# Side-chain substitutions in a minibinder against dimethyladenosine transferase

An arginine on a target helix, approached by several binder residues at once, was the most distinctive feature of this site on dimethyladenosine transferase from Actinomycetes. All complexes described here were modeled, and the outcomes drawn from them are predictions rather than measurements.

Target sequence: MSTTARPGTPTAALVSRRVVVGAPPSVIFALLAAPGEHAALDGTGEIQGVVDGPQRLESGSVFRMRMKGYTTTNTVVEFEDGALIAWRHRGRHVWRWQLRAVPGGTEVTETFDYTAKRTRRLVELAGFPRRAGTAIDRTLTALQARFA

Starting minibinder, 76 residues: MIVRLRIKVIDDDGNEKYYDTEFDIDDDSDKLPVDLDVDLDDFEILSYIDTDEEMVIKAKKKKGDGRMYIKIEYLR

Folding the sequences together gives this model.
Amino acid sequence: MSTTARPGTPTAALVSRRVVVGAPPSVIFALLAAPGEHAALDGTGEIQGVVDGPQRLESGSVFRMRMKGYTTTNTVVEFEDGALIAWRHRGRHVWRWQLRAVPGGTEVTETFDYTAKRTRRLVELAGFPRRAGTAIDRTLTALQARFA
Amino acid sequence: MIVRLRIKVIDDDGNEKYYDTEFDIDDDSDKLPVDLDVDLDDFEILSYIDTDEEMVIKAKKKKGDGRMYIKIEYLR
Repeated sequence: MSTTARPGTPTAALVSRRVVVGAPPSVIFALLAAPGEHAALDGTGEIQGVVDGPQRLESGSVFRMRMKGYTTTNTVVEFEDGALIAWRHRGRHVWRWQLRAVPGGTEVTETFDYTAKRTRRLVELAGFPRRAGTAIDRTLTALQARFA
Repeated sequence: MIVRLRIKVIDDDGNEKYYDTEFDIDDDSDKLPVDLDVDLDDFEILSYIDTDEEMVIKAKKKKGDGRMYIKIEYLR
């Protein structure tokens, strides 16, 4: 087995889902930019609340979230008000949200991006991409239900 | 950020091999900083923890009795 593991599939670096949510982009973005709202949207049940950070995120914001039994520190690395917000975990995975106005509301895309090169194969071994896909599905369903 | 990677591999006969290194998680190499003599695709997860301080993975061989224990510590 080669320890210089290159993924055998191009899609192994990204897991992405897309839905239409019945609200304007500005309304949805306000929730995403408010860490205090994240626990209510979280499809995993892991998020318990905010430890630290601004009430409203902007480019470069650092925020810490209480999880079950630990905390995570996140940094906003992509930001376009009303359209794009992404934050990076200390392990270098990125959670990205993209919003586009469409008839009927907003096309919302959530992506788990794990292109951190040196740890990529270990993240794959841990099954994190598959778990992220499940979590994204649940989160996007909850978001749709909120504005149904 | 500098991280410490420690891996213990236990083969089907119970022999243990250890790896311990530090690396910059942000460098642009696409290689693990160790030369494992096993195929990661031969293992499946038993448990996983990912915190602000460390990622810990326990895995078992899909066929056989082998195990793998991985810890990544986020040093600074």

That arginine, target R118, formed a salt bridge with binder D27. Nearby, the target's L122, L125, A126 and F128 offered a nonpolar surface to the binder's strands, while its Y70–T73 strand and R90–H93 segment offered more polar partners. Each mutant was compared with its parent, the best design up to that point.

1. M1Q/K31F was predicted to bind worse than the starting design. Binder M1 had rested against target R90 and R92, and the backbone of binder K31 had hydrogen-bonded to target R118. The mutant could not be placed reliably, so its contacts offered no explanation.

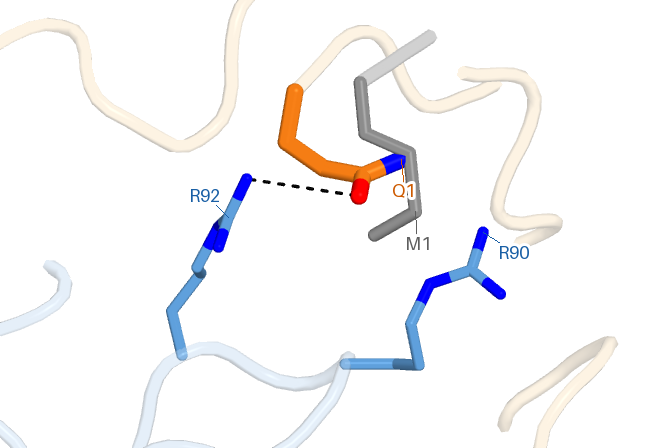
Binder M1Q beside target R90 and R92, with the old side chain in gray, the new one in orange and target residues in blue. Here and below, any dashes link polar atoms that lie close in one sampled model; the discussion ignores those that don't recur across predictions.

2. S29D/I57V was strongly disfavored by the calculation. Binder S29 had touched target R118, while binder I57 had covered target L122 and A126. The shorter valine may have underfilled that nonpolar patch, but no dependable pose emerged and neither substitution was tested alone.

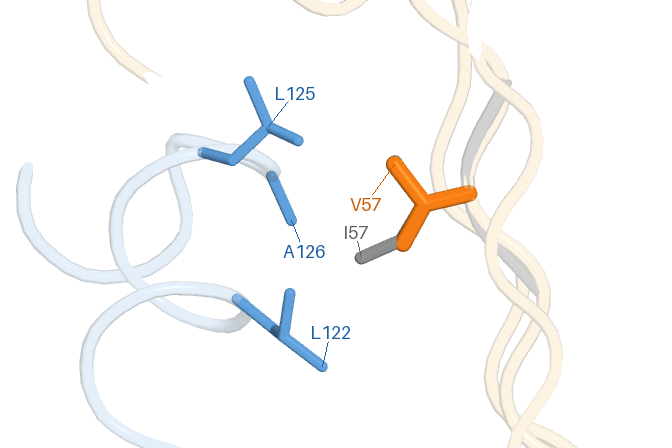
Binder I57V, laid onto the parent's pose, with target L122, L125 and A126.

3. With V38I, predicted binding was worse. Neither side chain at this binder loop position kept steady contact with the target, but binder A59 lost its packing against target L125. The extra methyl group may have acted indirectly, by disturbing the binder's own packing.

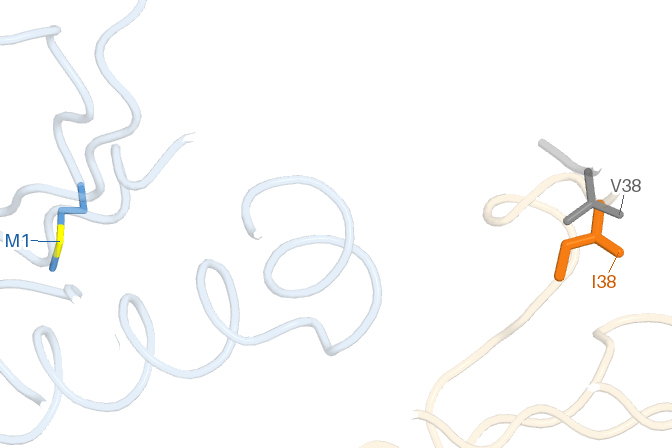
Binder V38I, shown with the target's M1.

4. The calculation strongly favored Y48G/R76D, which became the parent. On the binder's third strand, Y48 had leaned on target A126 and F128, whereas G48 made a backbone hydrogen bond to target R131. At the binder's C-terminus, R76 had lacked a steady partner, but D76 formed a salt bridge with target R90. Binder I49, D50 and D52 also gained contacts with target Y70, H93 and R64, respectively. Removing the ring may have let the strand settle closer, and an acid plausibly suited the arginine-rich surface, though the two effects could not be separated.

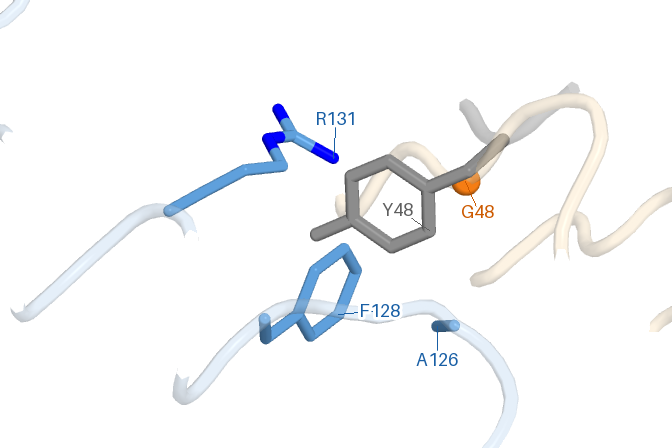
Binder Y48G with target A126, F128 and R131.

5. D50I/D52G was predicted to bind far worse. Binder I50 kept the aspartate's packing against target H93 and F128. In the adjoining binder loop, G52 retained backbone hydrogen bonds to target T71 and R90 but lost the salt bridge to R64, the packing against T71 and T72, and the hydrogen bonds to T73. Those losses suggested a role for the missing D52 side chain, without excluding a cost from D50I.

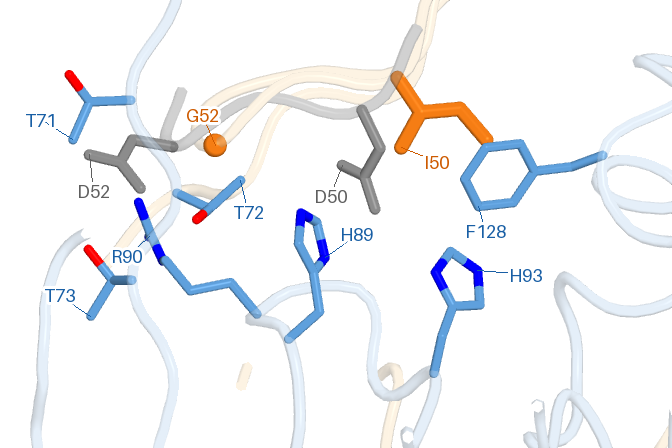
Binder D52G and D50I with target T71–T73, H89, R90, H93 and F128.

6. I45L/D52R/D76L was heavily disfavored by the calculation. Binder L45 still met target A126. Binder R52, however, exchanged the aspartate's polar network for packing against target Y70, and binder L76 gave up the salt bridge to target R90. Removing two acids and adding a positive charge probably suited this basic surface poorly.

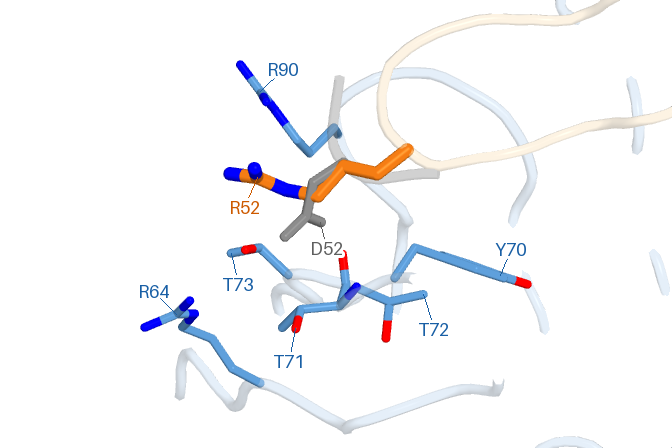
Binder D52R with target R64, Y70–T73 and R90.

7. For F23W/D52K, the prediction was much worse binding. F23, on the binder's second strand, had lain against target R118, and the mutant's own placement was uncertain. A lysine replacing binder D52 could have been repelled by target R64 and R90, but this pair alone could not show which substitution mattered.

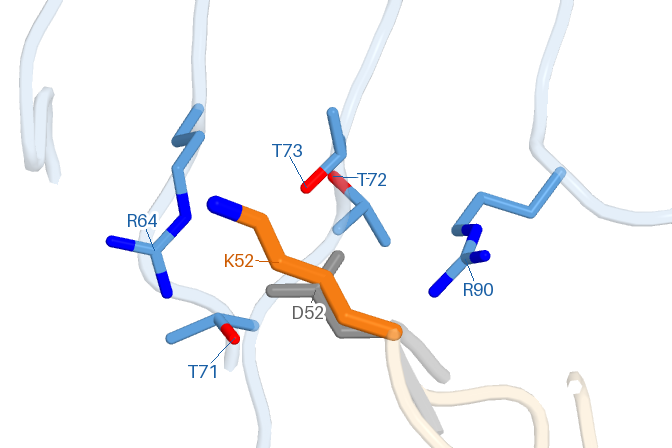
Binder D52K, laid onto the parent's pose, with target R64, T71–T73 and R90.

8. Y74N was predicted to bind far worse. On the binder's fifth strand, Y74 had packed against target R90 and G91 and hydrogen-bonded to the G91 backbone. N74 bonded to target R92 instead, and that arginine's salt bridge shifted from binder D26 to D50. A small amide apparently could not replace the reach and broad surface of tyrosine.

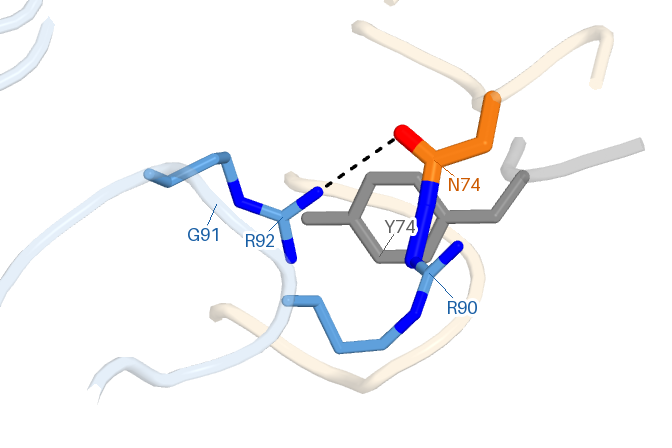
Binder Y74N with target R90, G91 and R92.

9. The calculation disfavored L40F/D50G. In a binder loop, F40 added target L122 and L125 to the leucine's contact with R121. Binder G50 lost the aspartate's packing against target H93 and only grazed F128, while binder Y74 lost its hydrogen bond to target G91. Wider contact in one place may have been outweighed by losses in another.

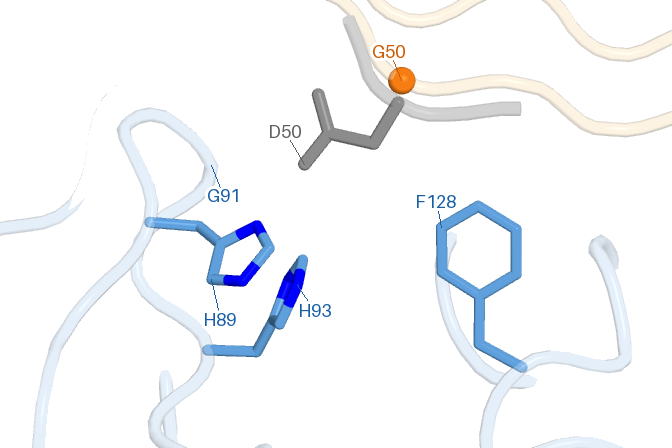
Binder D50G with target H89, G91, H93 and F128.

10. Predicted binding was much worse for I49E/M55N. Binder I49 had packed against target Y70, and M55, on the binder's fourth strand, against target F128. Both polar replacements merely brushed those rings, and binder D52 lost its salt bridge to target R64. The aromatic surfaces seemed better served by nonpolar neighbors.

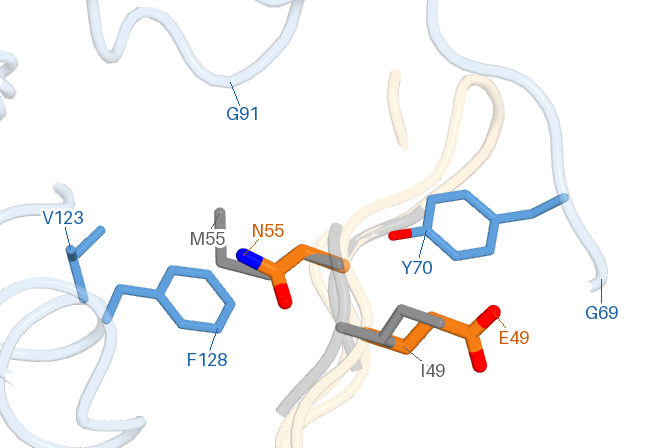
Binder M55N and I49E with target G69, Y70, G91, V123 and F128.

11. D27Q/D50E/M55V left predicted binding about the same, and the parent was retained. Binder Q27 replaced the salt bridge to target R118 with a hydrogen bond. Binder E50 hydrogen-bonded to target H93, and both it and binder V55 kept contact with target F128. These fairly conservative substitutions preserved their partners, although gains and losses may also have canceled.

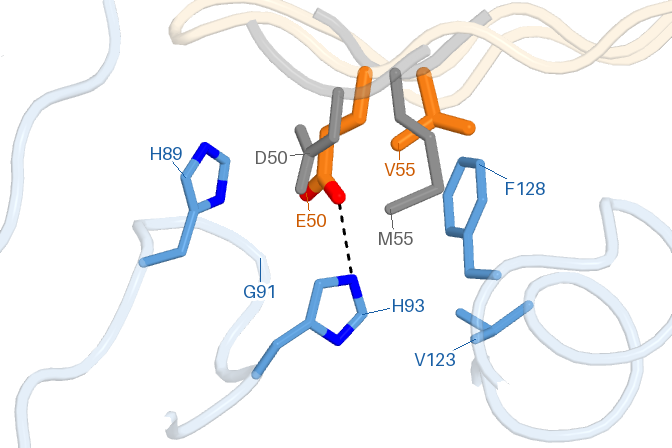
Binder D50E and M55V with target H89, G91, H93, V123 and F128.

12. D28Y/D52Y was sharply disfavored by the calculation. Binder loop residue D28 had only skimmed target K117, whereas binder D52 had been closely engaged with the target strand. Its replacement was the likelier cause, since glycine, arginine and lysine there had also accompanied large setbacks, but there was no trustworthy pose to check.

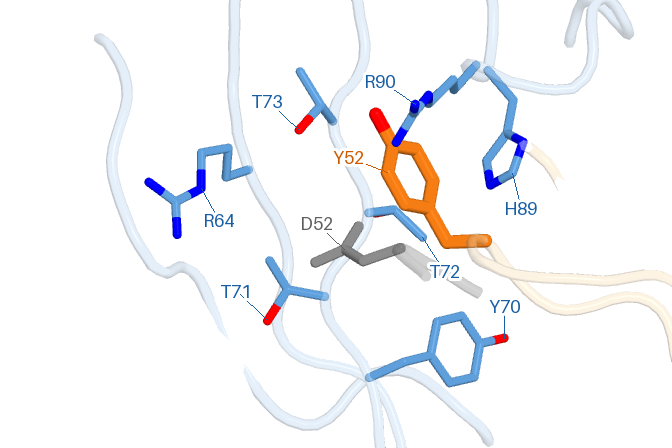
Binder D52Y, laid out with target R64, Y70–T73, H89 and R90.

13. I45S/I49A/I70V was predicted to bind better and was carried forward. On the binder's third strand, S45 kept the packing against target A126 and added a hydrogen bond to its backbone. Binder A49 gave up target Y70 for a faint contact with F128, while binder V70 stayed against target L122. The new bond from a small polar residue was a plausible contributor, though its effect was not isolated.

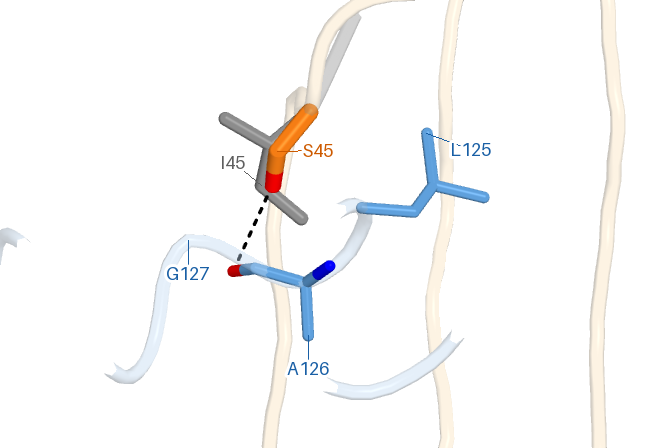
Binder I45S with target L125, A126 and G127.

14. The calculation strongly disfavored I25H/P33A/D50R. In the binder's loops, H25 lost target G91 but hydrogen-bonded to T119, and A33 scarcely reached target R118, which the proline had packed against. Binder R50 made hydrogen bonds to target H89 and H93, yet binder S45 lost target A126 and binder D52 lost its backbone pairing with target T71. Accommodating the long, positive side chain may have displaced its neighbors.

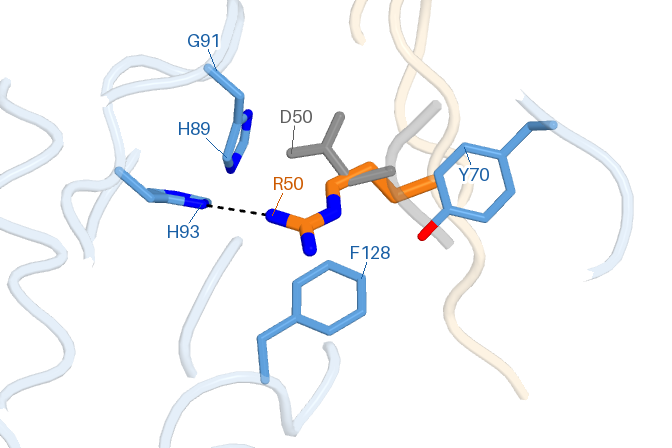
Binder D50R with target Y70, H89, G91, H93 and F128.

15. F23W alone was favored by the calculation and became the parent. Binder W23 kept target R118 and exchanged T119 for L122. Nearby, the backbone of binder D24 bonded to target R118, and binder D28 and D30 met target K117, although some packing was lost elsewhere. The larger ring may have seated this region better against the helix. In hindsight, this pointed to D52K as the liability in mutant 7.

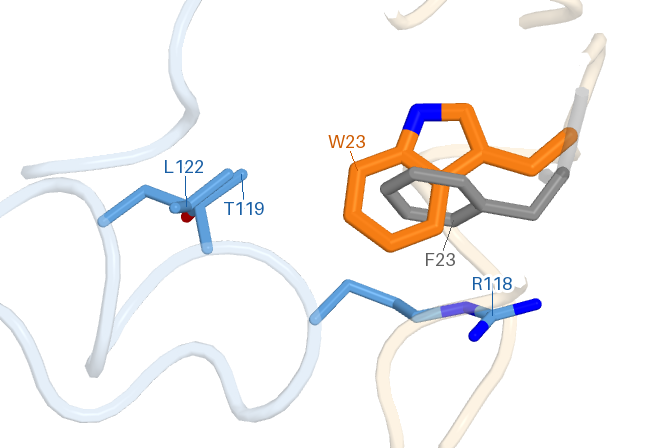
Binder F23W with target R118, T119 and L122.

16. D50P was predicted to bind far worse. Binder D50 had hydrogen-bonded to the backbone of target G91 and packed against H93 and F128. P50 kept only F128 of these, turning to target Y70 and H89, and binder D52 lost its bond to the backbone of target T73. Proline lacks both a carboxylate and a backbone NH, and its rigid ring may have distorted the strand.

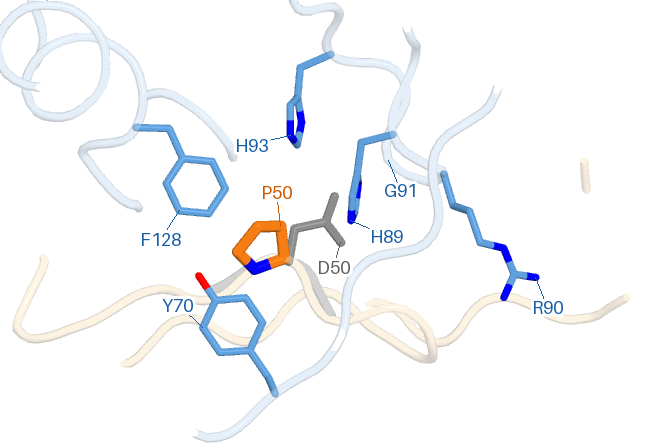
Binder D50P with target Y70, H89, R90, G91, H93 and F128.

The best design overall was mutant 15, carrying F23W/I45S/Y48G/I49A/I70V/R76D. It was predicted to bind far better than the start, and its interface was modeled with confidence.

Final sequence: MIVRLRIKVIDDDGNEKYYDTEWDIDDDSDKLPVDLDVDLDDFESLSGADTDEEMVIKAKKKKGDGRMYVKIEYLD

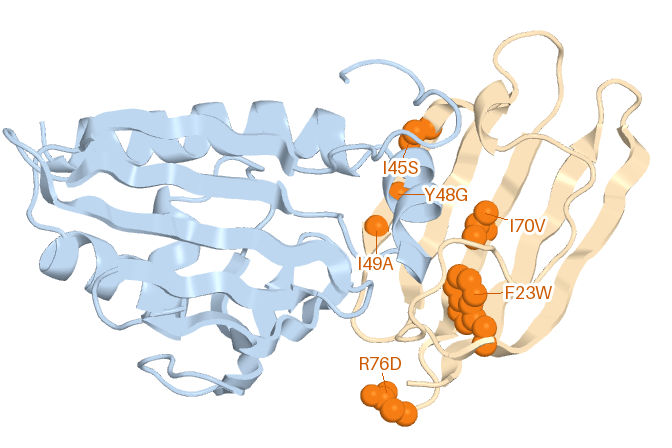
The final complex, with the target in pale blue, the binder in pale orange and side chains differing from the start as orange spheres.

The predictions favored a binder with acidic residues around a nonpolar center. Binder D26, D27, D28, D41 and D76 paired with target R92, R118, K117, R121 and R90, respectively. Binder W23, L32, I57, A59, V70 and I72 covered the target helix around L122, and binder M55 met target F128. Single substitutions supported tryptophan over phenylalanine at binder position 23 and tyrosine over asparagine at 74. Small residues at 45, 48 and 49 were favored as parts of combinations.

The calculations also favored keeping aspartate at binder position 52, against the target's T71–T73 strand, and an acid at 50, where glutamate appeared tolerable. Every replacement of D52 fared badly, although each came with other substitutions. The predictions further argued against proline at 50, isoleucine at 38 and polar residues at 49 and 55 together.